Interviewer: The binder here is a nanobody, and the surface it covers is a patch of helix faces together with a short loop. The target is a PIN domain-containing protein from Eubacteriales. Both chains are numbered in sequence from their first residue, not by an antibody scheme.
Target sequence: MRVTVDTNVLISALGWNGAEAAVLEMVLDCSLDLCISTQILSEFYRVVQYPKLGFTDEEIDGFIGRLLPKAILLTPSKKINAVEADPDDDKIIECAVEGKSSYIITGDKHLLQLCEYEGIGILKASEFLQIISSNNKL
Starting nanobody: QVQLVESGGGLVQPGGSLRLSCVDSRSGVRLLLMNWYRQAPGKERELVAALFDDGVTYYADSVKGRFTISRDNAKNTVYLQMRDLKPEDTAVYYCNLLSDSDGIGGPWGQGTQVTVSS

Folding the sequences together gives this model.
Amino acid sequence: MRVTVDTNVLISALGWNGAEAAVLEMVLDCSLDLCISTQILSEFYRVVQYPKLGFTDEEIDGFIGRLLPKAILLTPSKKINAVEADPDDDKIIECAVEGKSSYIITGDKHLLQLCEYEGIGILKASEFLQIISSNNKL
Amino acid sequence: QVQLVESGGGLVQPGGSLRLSCVDSRSGVRLLLMNWYRQAPGKERELVAALFDDGVTYYADSVKGRFTISRDNAKNTVYLQMRDLKPEDTAVYYCNLLSDSDGIGGPWGQGTQVTVSS
Repeated sequence: MRVTVDTNVLISALGWNGAEAAVLEMVLDCSLDLCISTQILSEFYRVVQYPKLGFTDEEIDGFIGRLLPKAILLTPSKKINAVEADPDDDKIIECAVEGKSSYIITGDKHLLQLCEYEGIGILKASEFLQIISSNNKL
Repeated sequence: QVQLVESGGGLVQPGGSLRLSCVDSRSGVRLLLMNWYRQAPGKERELVAALFDDGVTYYADSVKGRFTISRDNAKNTVYLQMRDLKPEDTAVYYCNLLSDSDGIGGPWGQGTQVTVSS
């Protein structure tokens, strides 16, 4: 199963022990495939270095060094105009479409309001974990 | 089809320097992410350095301050300048170049051996 995550999900997974971290642990143990574009990766690496977030270089670079070798790297070529309120959210959809992701995992309300795009489910990390738990029971 | 050719490896003493080259034979592509990986015998492949098209760079902790990634667009070449080489740097080095036309992933080179030994 392939998923796409936004920048804030990556930051949350690095910094906090919550649902976002649980999703990324599935990527690191190879039970879940992550599609990430060069645009999303570049934005994450810039933002995560902001001093107000308080991450050390060792934490950031350790996360990158573990994640990238296991991620499916993408360079999406198709432009998508799906989010009127924030065109930057279209980058997340572009990555998910190019990667053929089953889900987009995000906390962004504009993306979540779409509910889905071309068969790609859009949901929070906690909701994704609930779906995976329910499917394993079935 | 499209091939990347790594070169510049070899045997070097500790403290020495090498510059690796990765020549991209594709024409008309714009590189968006340029990676160098390495793999030592019996170890997993690891990311050593990355260069984004906006100039942002990543370096593994083990090589920070010693290695520099760069590109020369006129030559379609990506470089890894390695200084102050250590025995722990001994590995096969691979380039991976993602262009605006690749979609998923990009081509890999065949690798170039770097051996650091006294």
What does that surface offer a binder?

Designer: Mostly greasy and polar spots side by side. On the target's helices, L41, L68 and I64 are oily, T38, S42 and Y45 are mixed, and R46 and D61 carry opposite charges. The loop adds L73, L74 and T75, with E98 close by. In the starting design, CDR2 covers the helices: F52 sits on L41 and S42, D54 forms a salt bridge with R46, and Y58 covers Y45, I64 and the target's D61. Framework K64 pairs with that same target D61. CDR1 adds L32 and L33, while CDR3, residues 98 to 105, lies along the loop. Structures and binding changes alike come from a prediction model's judgement of the interface, not from the lab.

Interviewer: Round 1 is a single swap in CDR3, L to A at position 98. How does it fare?

Designer: It is predicted to impair binding strongly, so the starting design remains the current lead. The leucine rests on the target's L73 and T75. With alanine, the model no longer settles on a docked arrangement it trusts. The likely reason is size: alanine keeps the greasy character but has too little side chain to fill the same contact.

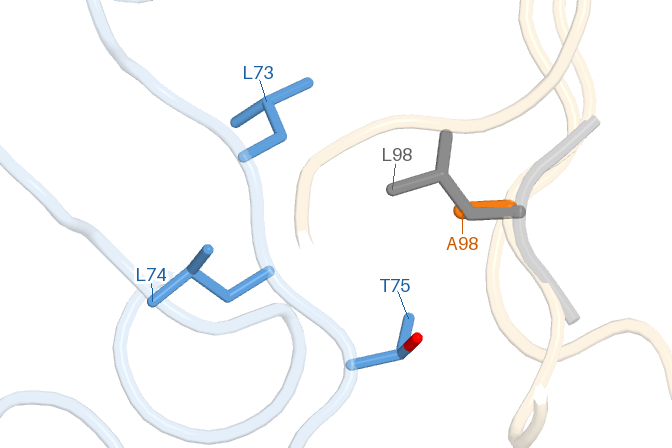
L to A at position 98, laid onto the earlier design's pose, with the old side chain in gray, the new one in orange and target residues L73, L74 and T75 in blue. Dashes in these pictures mark polar contacts in a single prediction; the text goes by what most predictions agree on, which may be fewer bonds.

Interviewer: Round 2 changes three CDR3 positions together: L to Y at position 98, S to D at position 99 and G to S at position 103.

Designer: The trio comes out far behind in the prediction, and the lead stands. Before the swaps, L98 covers L73 and T75, the backbone of S99 hydrogen-bonds to T75, and G103 makes backbone hydrogen bonds to T75 as well. Afterwards no reliable pose remains. Bulk, charge and a lost glycine all arrive at once, so the blame can't be divided among them.

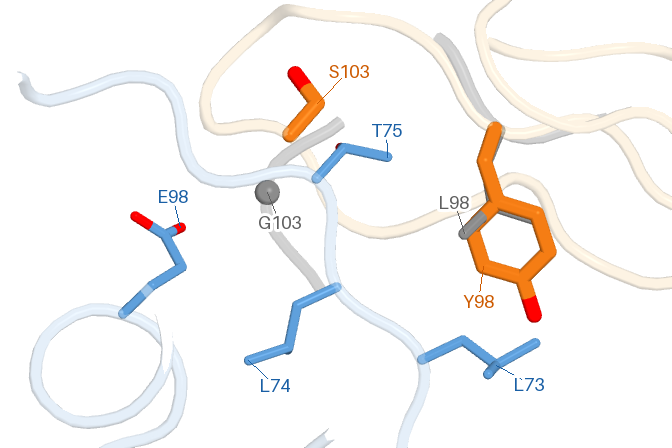
L to Y at position 98 and G to S at position 103, laid onto the earlier design's pose near target residues L73, L74, T75 and E98.

Interviewer: Round 3 moves to CDR2, with F to Y at position 52.

Designer: This is computed to be strongly unfavorable and is dropped. F52 presses its ring against the target's L41 and S42, and the tyrosine version loses its dependable pose. The two side chains differ by one hydroxyl, so the probable cost is a polar group placed in a greasy contact.

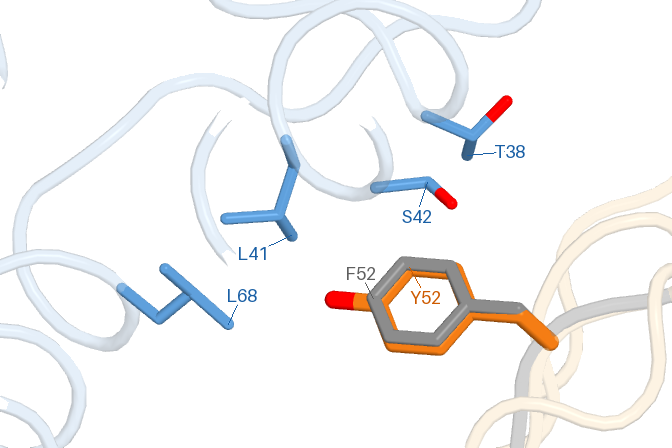
F to Y at position 52, laid onto the earlier design's pose near target residues T38, L41, S42 and L68.

Interviewer: Round 4 is D to E at position 102, in CDR3. The charge stays and the side chain grows by one carbon.

Designer: It is predicted to be deleterious, by a plain margin, and the lead is unchanged. D102 only grazes T75 in the starting design, and with glutamate the model can't place the binder with confidence. So slight a contact doesn't explain the loss.

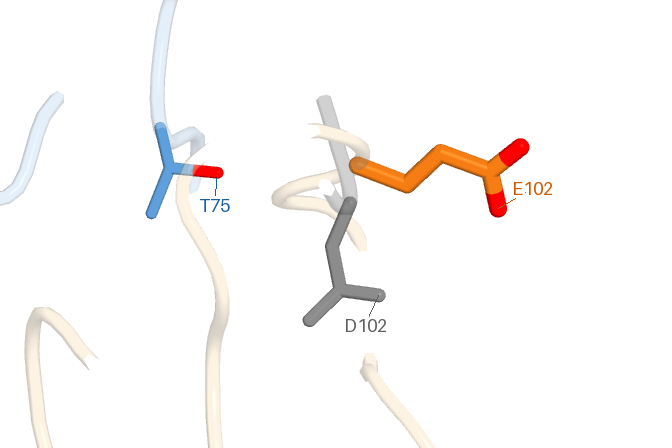
D to E at position 102, laid onto the earlier design's pose near target residue T75.

Interviewer: Round 5 combines F to A at position 52, Y to W at position 58 and L to F at position 98.

Designer: Together they are predicted to impair binding badly, and none is kept. F52 covers L41 and S42, Y58 covers Y45, I64 and the target's D61, and L98 covers L73 and T75. All three contacts are disturbed at once, and the predicted pose falls apart. Removing the ring at position 52 probably costs greasy contact, but this round can't separate that from the other two swaps.

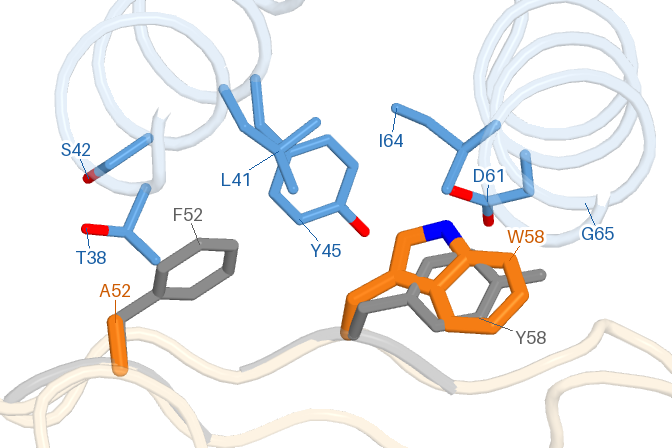
F to A at position 52 and Y to W at position 58, laid onto the earlier design's pose near target residues T38, L41, S42, Y45, D61, I64 and G65.

Interviewer: Round 6 pairs L to H at position 98 with I to E at position 104, both in CDR3.

Designer: The pair is predicted to improve binding, and both swaps enter the current lead. H98 still lies against L73 and T75, now reaches T38 and L74, and adds a hydrogen bond with T75. At position 104, isoleucine had rested on L74 and E98. Glutamate instead forms a salt bridge with the target's R2 while touching I72 and L74. One backbone hydrogen bond from G103 to T75 disappears, and T57 gains one to Y45. Opposite charges meeting at R2 are a likely help, though the two swaps aren't tested apart.

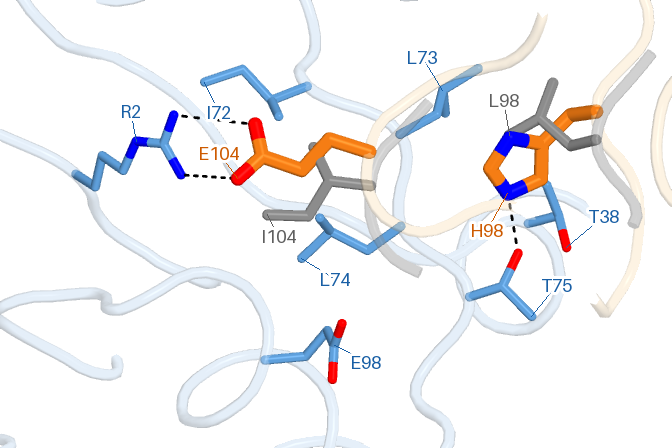
L to H at position 98 and I to E at position 104, near target residues R2, T38, I72, L73, L74, T75 and E98.

Interviewer: Round 7 tries D to E at position 100 on that lead.

Designer: It comes out behind in the prediction, plainly but not drastically, so D100 stays. Either side chain makes only a glancing contact with T75, and the charge is the same. The contacts give no explanation for the drop.

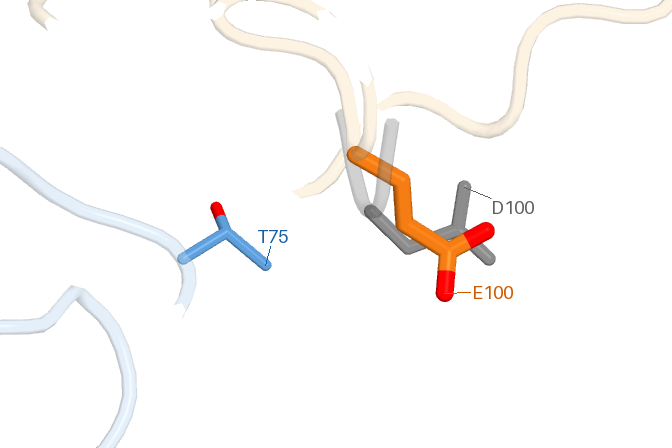
D to E at position 100, near target residue T75.

Interviewer: Round 8 includes D to E at position 100 again, this time with V to I at position 56 and G to N at position 105.

Designer: This set is predicted to be beneficial, and all three swaps are carried forward. I56 keeps valine's contacts with Y45 and R46, with one more carbon of greasy surface. E100 still just grazes T75. The clearest change is at position 105: the backbone pairing with L73 remains, and the asparagine side chain adds a hydrogen bond to L73's backbone. That extra bond may account for some of the gain, but the swaps come as a set.

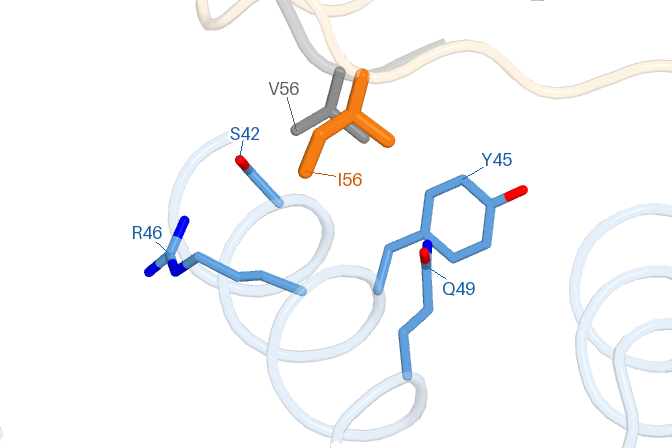
V to I at position 56, near target residues S42, Y45, R46 and Q49.

Interviewer: Round 9 puts I to D at position 56 together with E to S at position 100.

Designer: The pair is computed to be strongly unfavorable, and the lead keeps I56 and E100. Isoleucine lies against Y45 and R46; with aspartate there, and serine at 100, no trustworthy pose survives. A negative charge near R46 might look attractive, but aspartate is also short and polar, so it probably can't replace the greasy contact with Y45. The serine may contribute too.

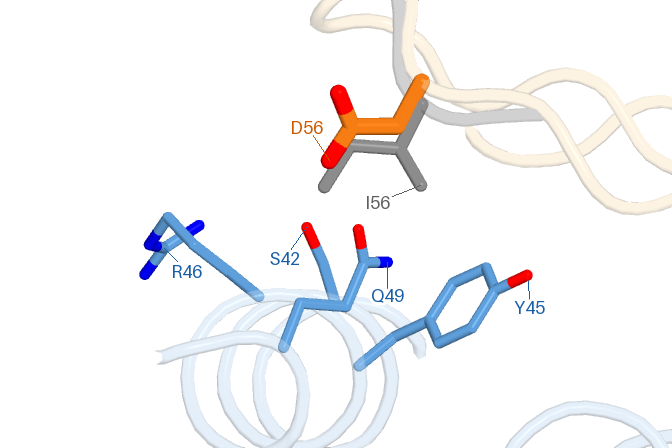
I to D at position 56, laid onto the earlier design's pose near target residues S42, Y45, R46 and Q49.

Interviewer: Round 10 is G to A at position 106, near the end of CDR3.

Designer: It is predicted to impair binding by a plain margin, so the glycine stays. Neither residue has a steady contact with the target, so any effect must be indirect. Elsewhere, L33 trades L68 for L73, D54 loses its hydrogen bond to S42, and E104 no longer rests on L74. Perhaps even one added methyl group shifts how the loop sits.

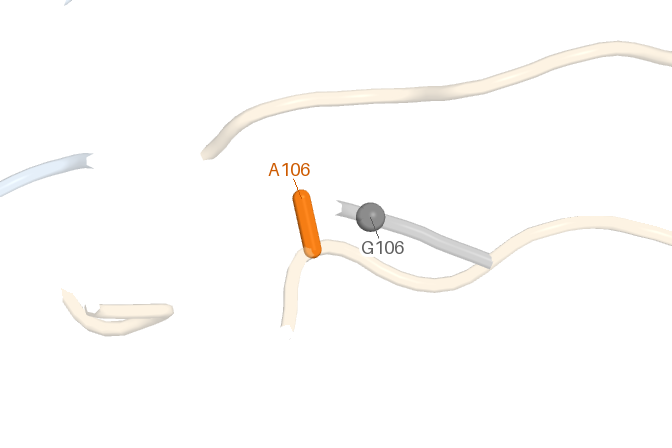
G to A at position 106, where no target residue is close enough to be drawn.

Interviewer: Round 11 is D to W at position 102, a small acid for a large aromatic.

Designer: It falls far behind in the prediction and is not kept. The aspartate only skims T75, and so does the tryptophan. The listed contacts therefore don't account for so large a loss, although the swap removes a charge and adds a great deal of bulk.

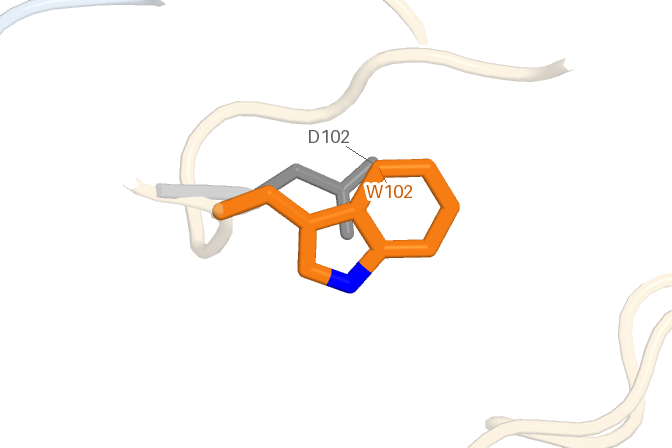
D to W at position 102, where no target residue is close enough to be drawn.

Interviewer: Round 12 combines L to S at position 33, E to D at position 100 and E to D at position 104.

Designer: The set is predicted to be highly deleterious, and the lead is untouched. L33 covers T38 and L68, and E104 holds R2 while resting on I72 and L74. After the swaps the model has no pose it can stand behind. Serine offers little greasy surface and aspartate is a carbon shorter than glutamate, so either could hurt; the round doesn't say which does.

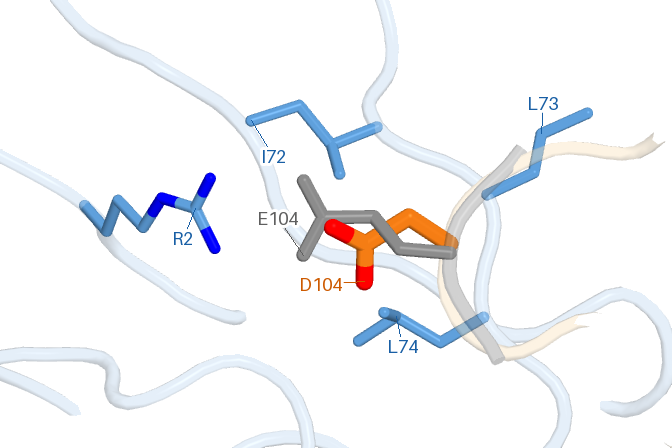
E to D at position 104, laid onto the earlier design's pose near target residues R2, I72, L73 and L74.

Interviewer: Round 13 has L to G at position 32, S to R at position 99 and G to L at position 103.

Designer: Together they are predicted to impair binding severely, and all three are dropped. In the lead, L32 rests on T75, the backbone of S99 hydrogen-bonds to T75, and G103 lightly touches L73, L74 and T75. None of this survives in a confident pose. Two large side chains enter the loop as one greasy contact is removed, and crowding is a fair guess, though not an isolated cause.

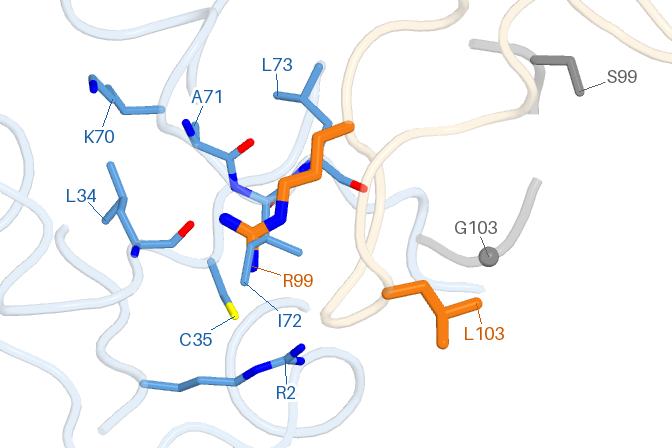
S to R at position 99 and G to L at position 103, laid onto the earlier design's pose near target residues R2, L34, C35, K70, A71, I72 and L73.

Interviewer: Round 14 returns to position 103 with G to S alone.

Designer: This one comes out ahead in the prediction, so S103 joins the current lead. The serine itself still touches the loop only lightly, now with E98 in reach. The more visible changes are next door: the backbone of D102 gains a hydrogen bond to T75, and N105 now rests on L73. Serine is small and polar, which probably lets it fit without crowding. The same swap was part of the failed trio in round 2, but on a different lead and in different company.

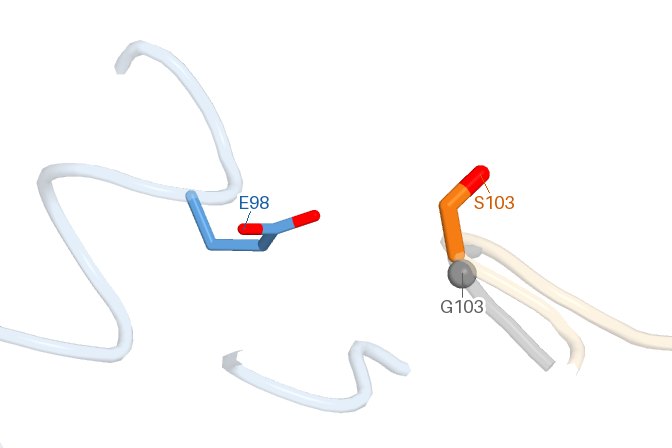
G to S at position 103, near target residue E98.

Interviewer: Round 15 is E to G at position 104.

Designer: It is predicted to be very deleterious, and E104 is retained. Glycine gives up the salt bridge with R2 and the contacts with I72 and L74, leaving only a faint touch on L73. The D102 backbone hydrogen bond to T75 goes as well, as does N105's contact with I72 and L73. L32 regains T75, which doesn't make up for it. With no side chain, glycine has neither charge nor reach to offer R2.

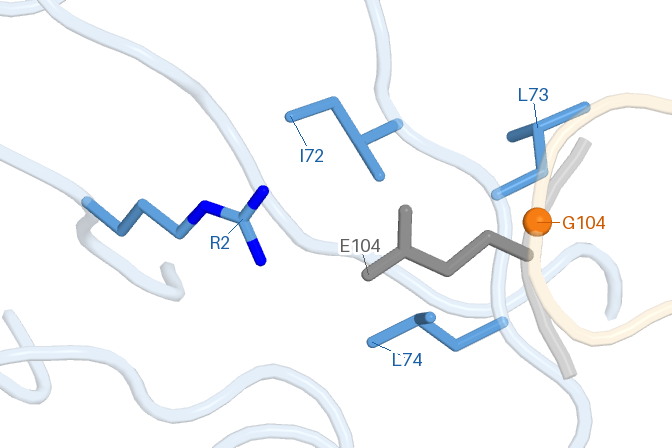
E to G at position 104, near target residues R2, I72, L73 and L74.

Interviewer: Round 16 puts L to K at position 32 alongside E to V at position 104.

Designer: The pair is computed to be strongly unfavorable, and the lead holds. K32 actually rests on T75 more firmly than the leucine did. V104, however, loses the salt bridge with R2 and only lightly touches I72, L73 and L74. Hydrogen bonds to the loop from D102 and N105 vanish too. Valine has no charge to offer R2, a likely part of the loss, but the lysine may share in it.

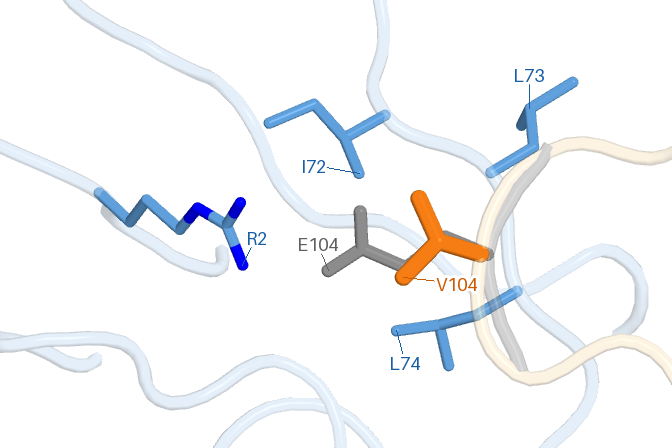
E to V at position 104, near target residues R2, I72, L73 and L74.

Interviewer: Round 17 tests position 32 by itself, with L to Y.

Designer: It is predicted to impair binding by a wide margin, so L32 stays. Locally the tyrosine makes more contact, settling on T38 and T75 where leucine only skims them, and F52 reaches Y45. But three hydrogen bonds to the loop are lost: H98 to T75, the D102 backbone to T75, and the N105 side chain to A71's backbone. The larger ring possibly pushes CDR3 out of its best position.

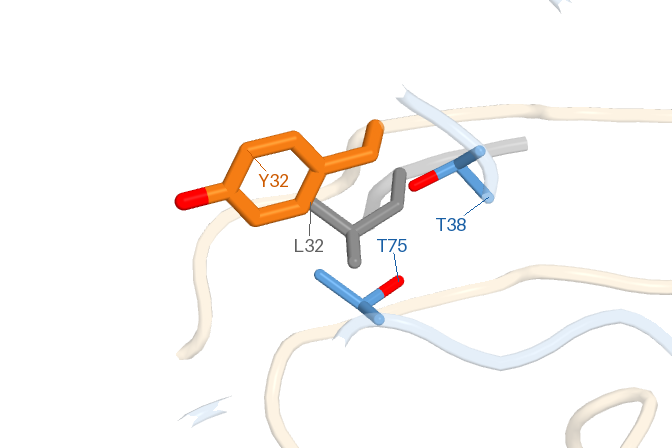
L to Y at position 32, near target residues T38 and T75.

Interviewer: Round 18 changes three CDR3 residues: E to H at position 100, D to Y at position 102 and N to W at position 105.

Designer: They come out far behind in the prediction, and none is adopted. In the lead, D102's backbone hydrogen-bonds to T75, while N105 bonds through its side chain to the backbones of A71 and L73 and rests on I72 and L73. With the new residues, the pose is no longer credible. Tryptophan is much bulkier than asparagine and can't copy its pair of side-chain hydrogen bonds, a probable cost within a joint result.

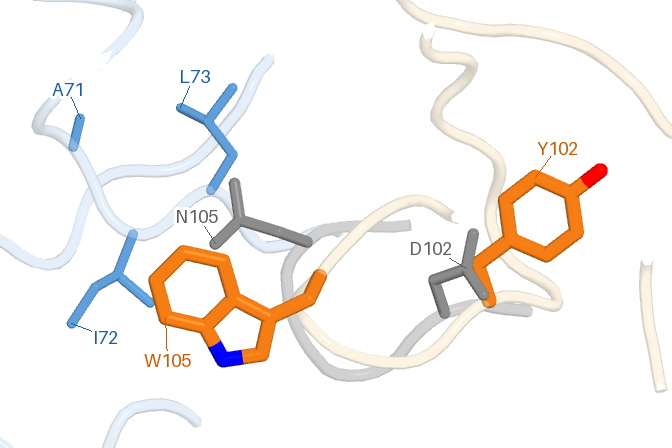
N to W at position 105 and D to Y at position 102, near target residues A71, I72 and L73.

Interviewer: Which design stands at the end, and what does it carry?

Designer: The lead from round 14, with I56, H98, E100, S103, E104 and N105 replacing the original residues. It is predicted to bind far better than the starting design.
Final nanobody: QVQLVESGGGLVQPGGSLRLSCVDSRSGVRLLLMNWYRQAPGKERELVAALFDDGITYYADSVKGRFTISRDNAKNTVYLQMRDLKPEDTAVYYCNLHSESDSENGPWGQGTQVTVSS

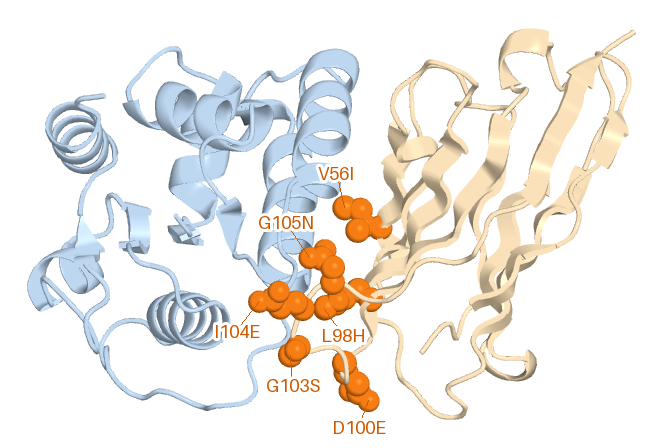
The whole final complex, with the target in pale blue, the binder in pale orange and the side chains that differ from the start as orange spheres.

Interviewer: So what does this target want from a binder?

Designer: The predictions favor a greasy CDR2 and a polar, closely fitted CDR3. On the helices, position 52 needs phenylalanine's plain ring over L41 and S42; even an added hydroxyl is costly. Position 56 suits a greasy, branched side chain against Y45 and R46, though isoleucine was only tested in company. D54 with R46, and K64 with the target's D61, supply matched charges and were never varied. The binder's own D61 sits near the target's D61, a like-charge pairing that also went untested.

Along the loop, position 104 wants glutamate, long enough to meet R2 and still touch I72 and L74. Glycine fails there alone, and aspartate and valine fail in combinations. Histidine at 98 and asparagine at 105 add hydrogen bonds to the loop, but each arrived with other swaps. Serine suits 103 in the later lead.

Interviewer: And what should be avoided?

Designer: Shrinking position 98 to alanine, enlarging L32 to tyrosine, or altering D102 or G106, even where the contacts don't show why. L33 looks worth keeping, though its only swap came in a group. Position 100 remains unsettled: glutamate loses alone on one lead, yet belongs to a set that wins. The broader lesson is that more contact at one residue doesn't guarantee a better prediction if it costs the loop its hydrogen bonds.